Target, an Smr domain-containing protein from Gemmatimonadota: MSKRTRGRHPAFDARDPLLDARAEAELDLHGFGAIEARSAVRAFLESWRRRKARAVVQIVTGKGKGSAGGPVLRGLVKTLLQGELRGLVAEWGLDDGEGGYRVRVR

Starting minibinder, 75 residues: SEEEYREMLQEFRNAPLGELEEYKDRFIELLEEQGIKHVKEVALLMDNYIEYYDEYGLPSDFEELVELIIEFINS

Folding the sequences together gives this model.
């Protein structure tokens, strides 16, 4: 493999207002199957959009219980935020250390 | 057919790292030809898998990825 193909956020600066904001809630997907996680993320974001527009929340994807954790839940959440749940989301970013995603609901 | 999709995904699984993009491209082209609605989502899932493999080495949860891809194809 050659080079650094990684996260696309080109403006890595010392501050990221989304990542510095306090999350008001957290959805922890540890132990979820992928199909169950898809439903849970939708319900979580729909609930918070109704409860408080522009709220910042965290979605924790975890690495599972296996030795070499697969990226399935991490990839799934990214796919949902970019795709079918896009209308619920104002902005999102990957939390360093693979803790999950920080999301501002619309 | 679903059997054809699963077979192509196994070919993707077994391909060398340097060839994964080509196998993905063939799979996505097939889905586009068949009018699958969630082709973008499937492509993103496969891209994320390739990126993870490239950065961190062989992932362990390929069968979960397969079932997720089939779910998007059928939804």
């Amino acid at each position: 493999m050659s080079k650094r193909t990684r996260g696309r956020h080109p403006a890595f600066d010392a501050r990221d207002p989304l990542l510095d904001a306090r999350a008001e809630a957290e959805l922890d997907l540890h132990g979820f199957g992928a199909i169950e996680a898809r439903s849970a993320v939708r319900a979580f974001l729909e609930s918070w959009r109704r409860r408080k527009a522009r709220a910042v929340v965290q979605i924790v994807t975890g690495k599972g219980k296996g030795s070499a954790g697969g990226p399935v839940l991490r990839g799934l959440v990214k796919t949902l935020l970019q795709g079918e749940l896009r209308g619920l989301v104002a902005e999102w970013g990957l939390d360093d250390g693979e803790g999950g995603y920080r999301v501002r609901v619309r | 057919s679903e059997e054809e999709y699963r077979e192509m995904l196994q070919e993707f699984r077994n391909a060398p790292l340097g060839e994964l993009e080509e196998y993905k491209d063939r799979f996505i082209e097939l889905l586009e030809e068949q009018g699958i609605k969630h082709v973008k989502e499937v492509a993103l899932l496969m891209d994320n898998y390739i990126e993870y493999y490239d950065e961190y080495g062989l992932p362990s949860d390929f069968e979960e990825l397969v079932e997720l891809i089939i779910e998007f194809i059928n939804s």

The site lay mainly on two helical stretches of the target, one carrying Ala34, Ile35 and Arg38, the other Pro71, Val72, Gly75, Leu76 and Thr79. From binder helix 3, Glu41, Leu44 and Leu45 packed against Thr79, Asn48 against Gly75, and Tyr52 against Pro71, which the binder's loop residue Pro59 also touched. From helix 4, Glu64 met Val72, Leu68 met Ala34 and Leu76, Glu71 met Ile35 and Arg38, and Phe72 met Arg38 and Leu76.

All structures and effects on binding were predicted by computation, and none was measured. Each variant was made from, and compared with, the best design at that point, called the parent.

## Variant 1: Leu44Tyr

Leu44Tyr, in helix 3, decreased predicted affinity. The leucine had packed against target Thr79, whereas the tyrosine variant could not be placed reliably on the target. A larger, rigid ring may have fitted poorly against the small threonine.

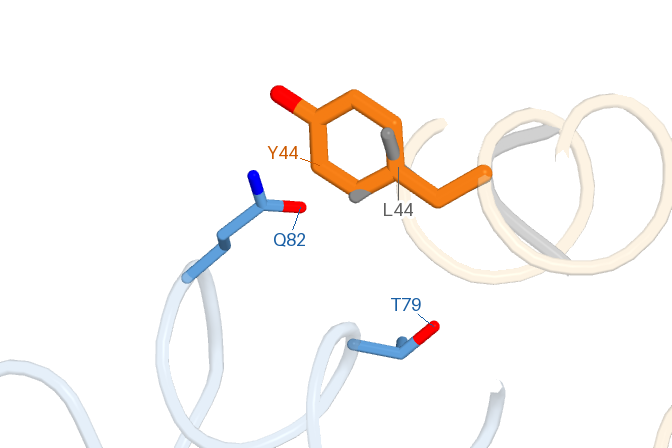
Leu44Tyr overlaid on the parent's pose near target Thr79 and Gln82, with the old side chain gray, the new one orange and target residues blue. Throughout, dashed lines are the polar contacts of just the one model drawn; the discussion ignores those that don't recur across predictions.

## Variant 2: Glu51His

The predicted effect of Glu51His was negative. This helix 3 glutamate had only grazed target Lys78, and histidine left the binding mode uncertain. So slight a contact explained little, although removing a negative charge near a lysine may have mattered.

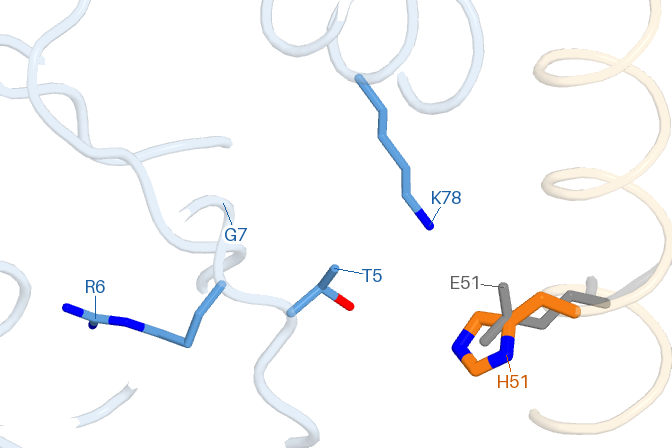
Glu51His with target Thr5, Arg6, Gly7 and Lys78.

## Variant 3: Glu41Gln

Glu41Gln was inferior to the parent by the score. The glutamate had rested on target Thr79, but no dependable complex emerged with glutamine. Because the two side chains are nearly the same shape, the loss suggested a role for the carboxylate's charge or hydrogen bonding.

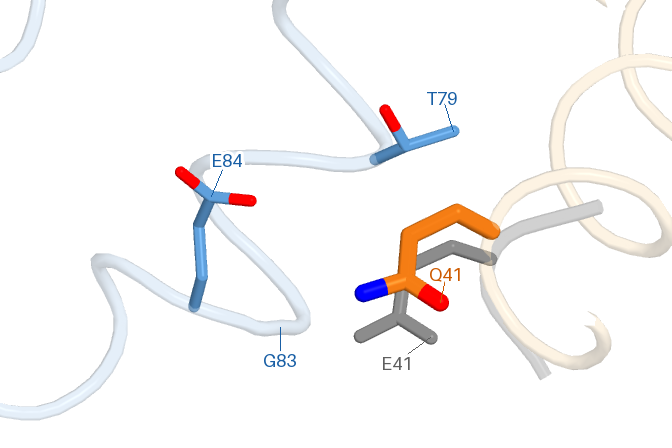
Glu41Gln with target Thr79, Gly83 and Glu84.

## Variant 4: Phe72Thr

Phe72Thr was predicted to be damaging. The ring had extended from helix 4 to target Arg38 and Leu76, and without it the binder's placement became unclear. Threonine, short and polar, probably could not cover the same surface.

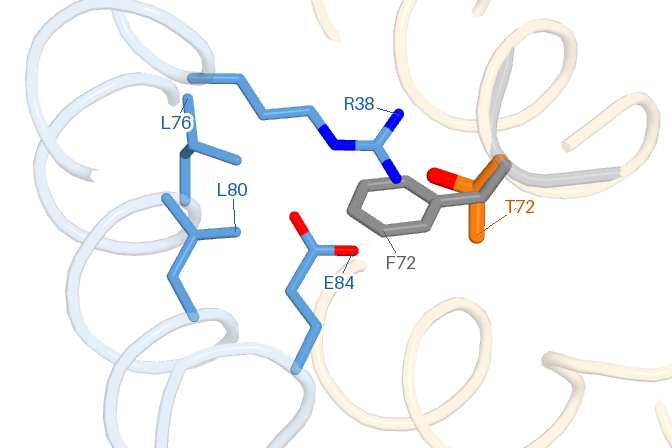
Phe72Thr overlaid on the parent's pose, with target Arg38, Leu76, Leu80 and Glu84.

## Variant 5: Leu45Ser

With Leu45Ser, the design was expected to be a weaker binder. Leucine had lain against target Thr79, while the serine variant yielded no trustworthy arrangement. The small hydroxyl side chain presumably gave up nonpolar packing between binder helix 3 and the target.

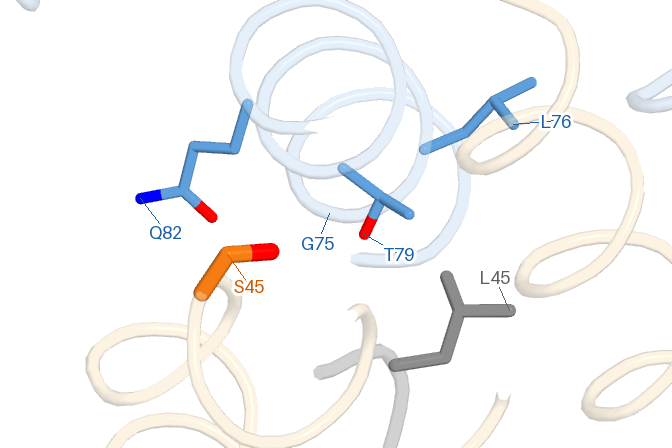
Leu45Ser overlaid on the parent's pose, with target Gly75, Leu76, Thr79 and Gln82.

## Variant 6: Glu71Leu

Predicted affinity decreased with Glu71Leu. On helix 4, the glutamate had packed against target Ile35 and formed a salt bridge with Arg38; with leucine, docking was uncertain. Leucine might suit the isoleucine but cannot pair with the arginine's charge, which was the likely cost.

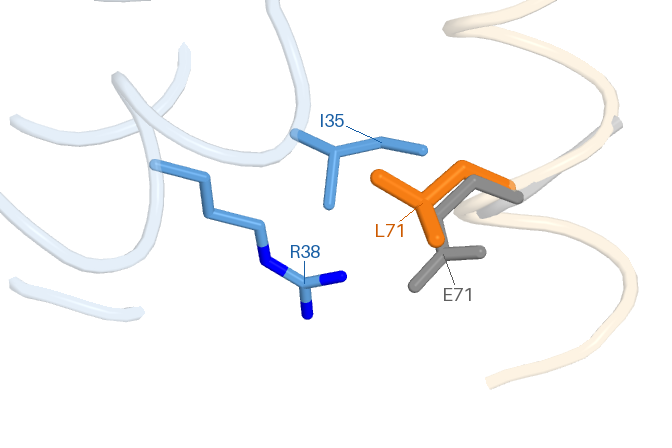
Glu71Leu with target Ile35 and Arg38.

## Variant 7: Leu45Asp

Leu45Asp had a negative predicted effect. The leucine's contact with target Thr79 gave way to an unresolved binding mode. Like serine, aspartate offers little nonpolar surface, and it would also put a charge where shedding water is probably costly.

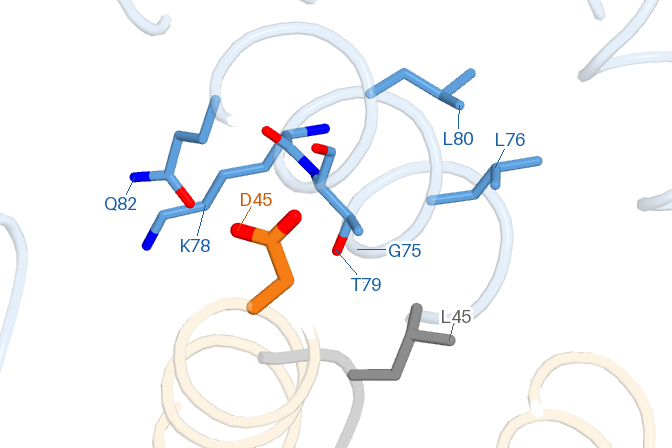
Leu45Asp overlaid on the parent's pose, with target Gly75, Leu76, Lys78, Thr79, Leu80 and Gln82.

## Variant 8: Leu68Lys

The Leu68Lys variant was expected to bind more weakly than the parent. This helix 4 leucine had sat against target Ala34 and Leu76, and the lysine complex could not be modelled with confidence. That nonpolar patch seemed a poor place for a charged amine.

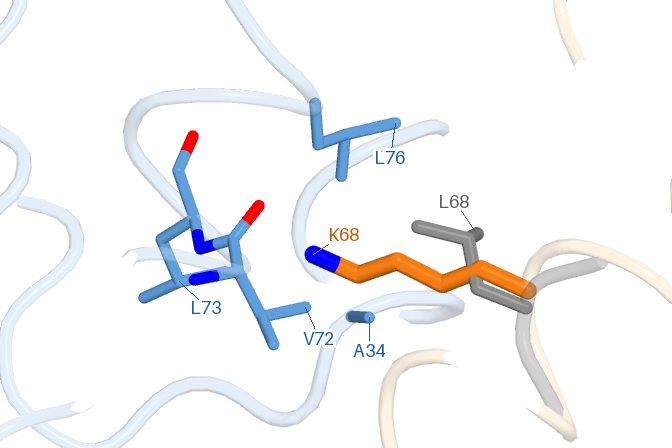
Leu68Lys overlaid on the parent's pose, with target Ala34, Val72, Leu73 and Leu76.

## Variant 9: Asp61Pro

Asp61Pro was predicted to be tolerated, scoring about level with the parent. The loop aspartate had brushed target Gly69 and Val72. Proline instead packed against target Ala68, and binder Ser60 gained contact with target Pro71. The loop apparently accommodated the more rigid residue without net benefit, and the mutation was not retained.

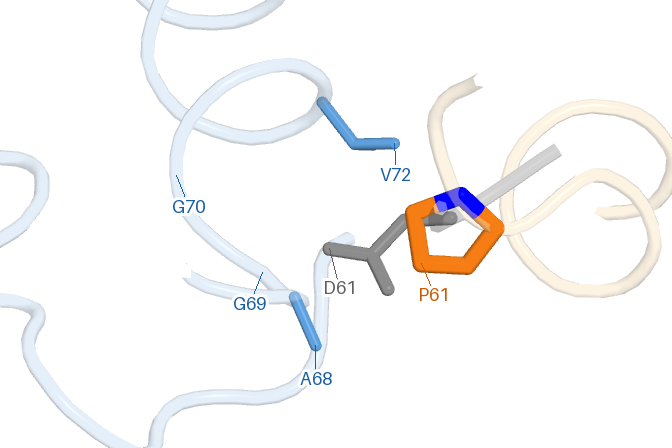
Asp61Pro with target Ala68, Gly69, Gly70 and Val72.

## Variant 10: Asn48Ser

By the score, Asn48Ser was inferior. The asparagine had reached from helix 3 to target Gly75, but the serine variant lacked a well-defined position on the target. Glycine leaves the helix backbone accessible, and serine may have been too short to reach it.

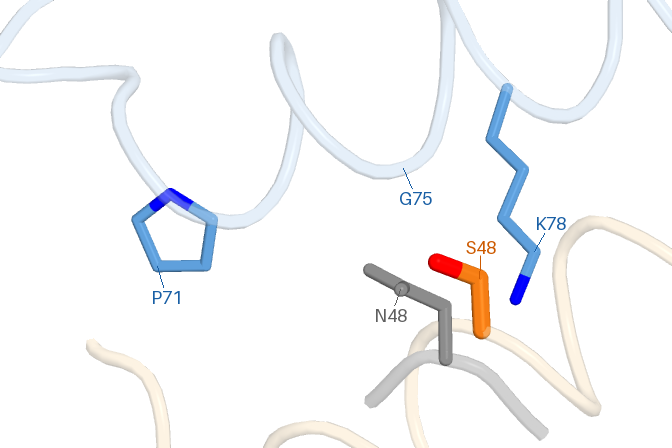
Asn48Ser with target Pro71, Gly75 and Lys78.

## Variant 11: Phe72Met

Phe72Met lowered predicted affinity. No reliable interface replaced the one in which phenylalanine met target Arg38 and Leu76. Taken with the threonine result, this suggested that a broad, flat ring mattered, since even a flexible hydrophobic chain did not substitute for it.

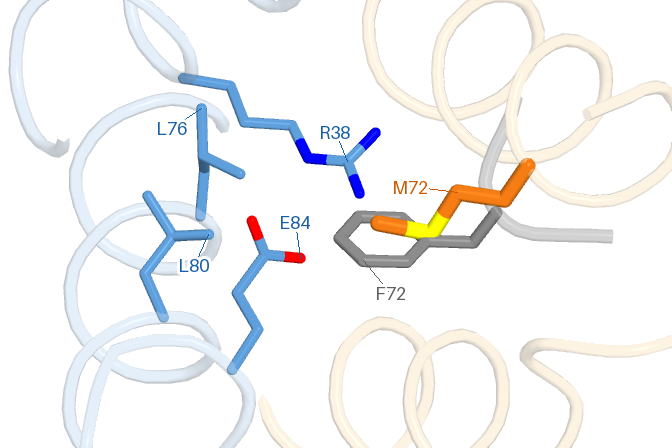
Phe72Met with target Arg38, Leu76, Leu80 and Glu84.

## Variant 12: Leu58Gln

Leu58Gln left predicted affinity essentially unchanged. Neither residue at this loop position touched the target consistently, which probably explained the tolerance. Elsewhere, binder Glu64 gained packing against target Ala34 and a hydrogen bond to its backbone, without a clear advantage. The parent was kept.

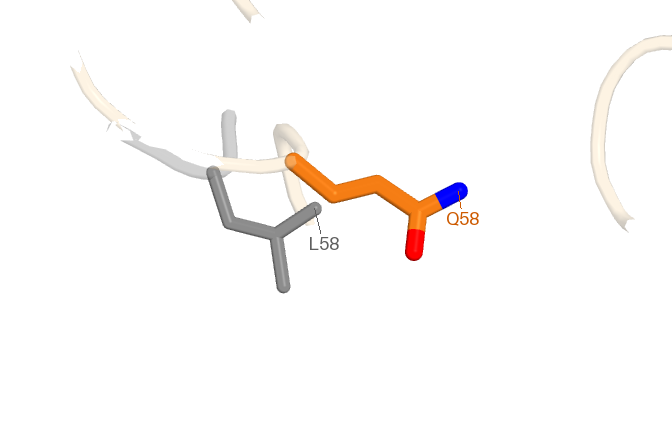
Leu58Gln, with no target residue close enough to be drawn.

## Variant 13: Glu71Phe

A negative effect was predicted for Glu71Phe. The glutamate had engaged target Ile35 and Arg38, whereas the phenylalanine variant had no convincing bound arrangement. An aromatic ring can stack on arginine, but here that possibility did not appear to compensate for the salt bridge.

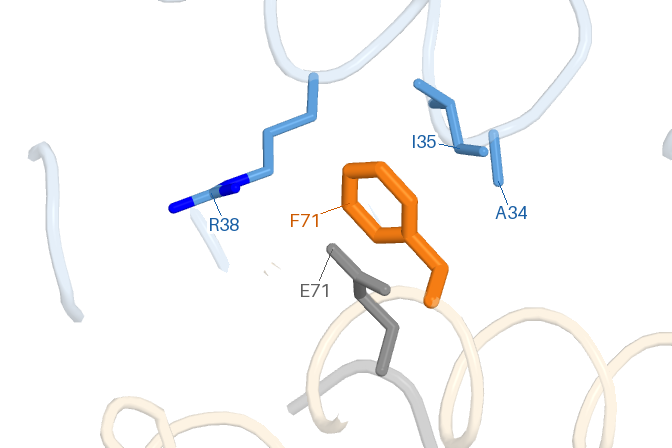
Glu71Phe with target Ala34, Ile35 and Arg38.

## Variant 14: Leu45Phe

Leu45Phe was predicted to be damaging. Although the side chain facing target Thr79 remained hydrophobic, the complex was no longer well determined. With serine and aspartate also inferior, the position seemed to need both the nonpolar character of leucine and its moderate size.

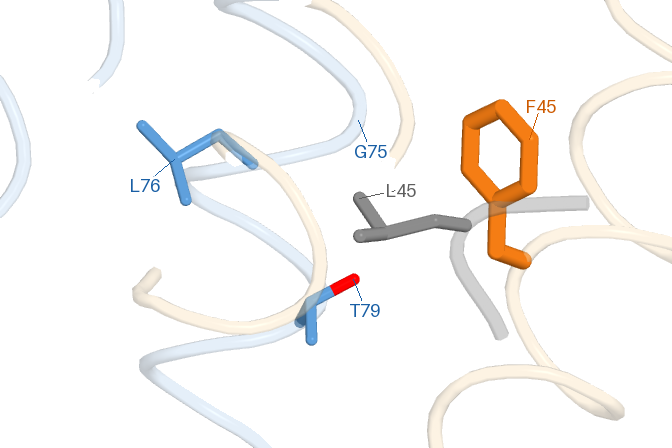
Leu45Phe overlaid on the parent's pose, with target Gly75, Leu76 and Thr79.

## Variant 15: Glu71Asp

Glu71Asp increased predicted affinity by a large margin and became the new parent. Aspartate preserved the packing on target Ile35 and the salt bridge with Arg38, and added a backbone hydrogen bond with that arginine. On helix 3, binder Lys40 gained a hydrogen bond to the backbone of target Gln82, while binder Glu41 packed against Gly83 and hydrogen-bonded to the backbone of Glu84.

Unlike leucine and phenylalanine, aspartate kept the negative charge. Being one methylene shorter than glutamate, it may have let the binder settle closer, which would account for the distant gains.

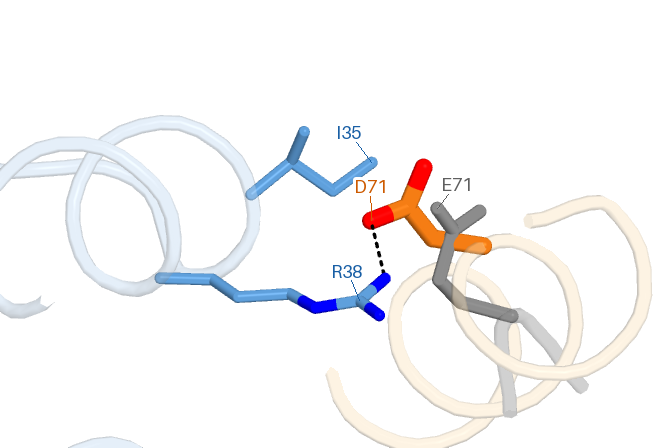
Glu71Asp with target Ile35 and Arg38.

## Variant 16: Asp71Trp

Predicted affinity decreased sharply with Asp71Trp. The aspartate had held target Ile35 and Arg38, and with tryptophan no credible complex was obtained. Every uncharged replacement tried here was inferior to its parent, consistent with a need for an acid opposite the arginine, and the bulky indole may also have crowded the site.

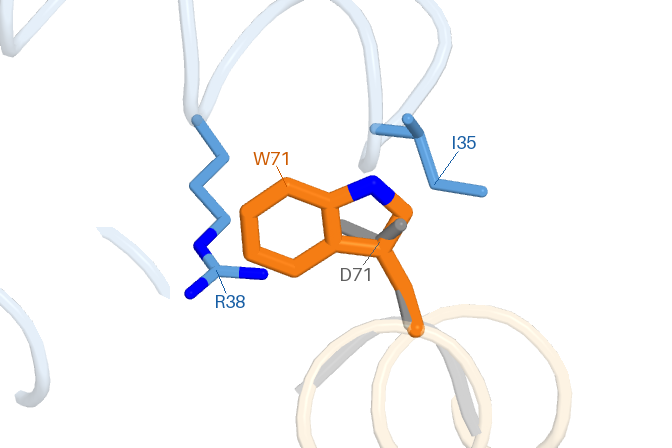
Asp71Trp overlaid on the parent's pose, with target Ile35 and Arg38.

## Variant 17: Ser60Phe

Ser60Phe was predicted to be advantageous and was carried forward alongside Asp71. The loop serine had made no lasting contact, whereas phenylalanine packed against target Pro71 and Val72. Binder Asn48 also moved its hydrogen bond from the backbone of target Gly75 to that of Pro71. The gain plausibly came from the ring covering nonpolar surface that serine had left unused.

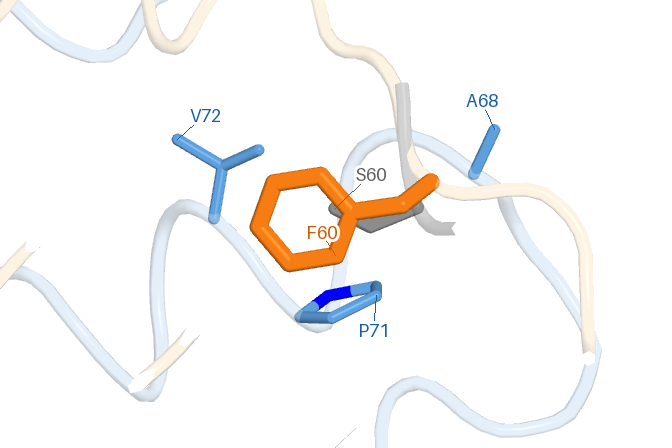
Ser60Phe with target Ala68, Pro71 and Val72.

## Variant 18: Leu65Pro

Leu65Pro was expected to give a much weaker binder. Leucine had made only marginal contact with target Val72, and proline packed against it, so the contacts did not explain the decrease. Proline lacks a backbone amide hydrogen and may have distorted helix 4 or weakened the binder's own packing.

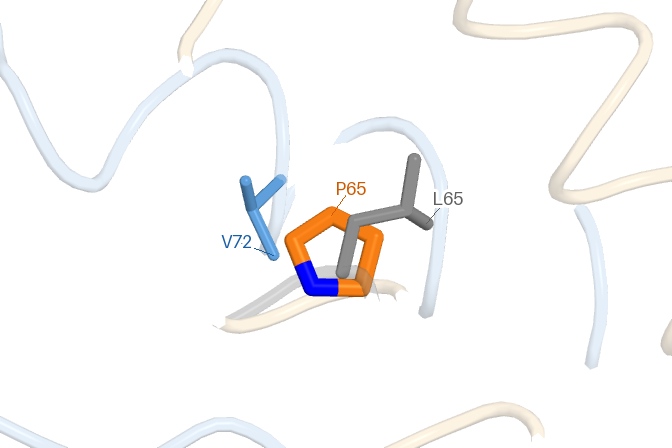
Leu65Pro with target Val72.

## Final design and requirements of the site

The best design, variant 17, combined Glu71Asp and Ser60Phe: SEEEYREMLQEFRNAPLGELEEYKDRFIELLEEQGIKHVKEVALLMDNYIEYYDEYGLPFDFEELVELIIDFINS

It was far superior to the starting design by the score, and its interface was predicted with confidence.

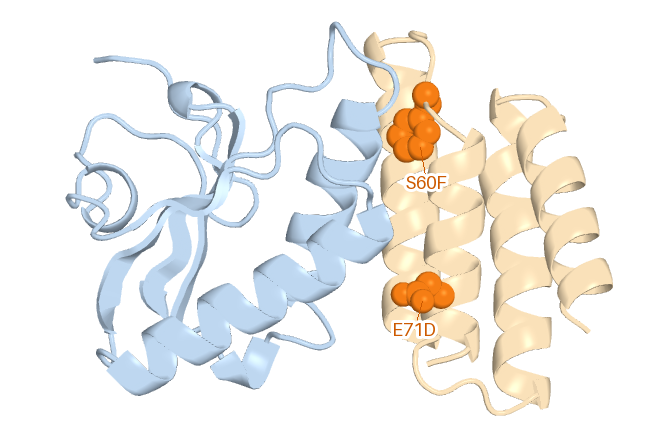
The final complex, with the target pale blue, the binder pale orange and side chains differing from the start as orange spheres.

On helix 4, the predictions favored an acid at binder position 71, preferably the shorter aspartate, paired with target Arg38 beside Ile35. They also favored an aromatic ring at 72, against target Arg38, Leu76 and Leu80, and leucine at 68, against Ala34 and Leu76. In the preceding loop, phenylalanine was preferred at 60, covering target Pro71 and Val72.

On helix 3, the predictions favored leucines at 44 and 45 against target Thr79, with Glu41 and Asn48 offering hydrogen bonds to the target backbone at Glu84 and Pro71. The peripheral Glu51 was also preferred over histidine.

Binder loop positions 58 and 61 each tolerated the one substitution tried. The predictions disfavored hydrophobic replacements for the acid at 71, smaller or more flexible residues at 72, aromatic bulk at 44 or 45, polar or charged residues at 45 or 68, and proline within helix 4 at 65.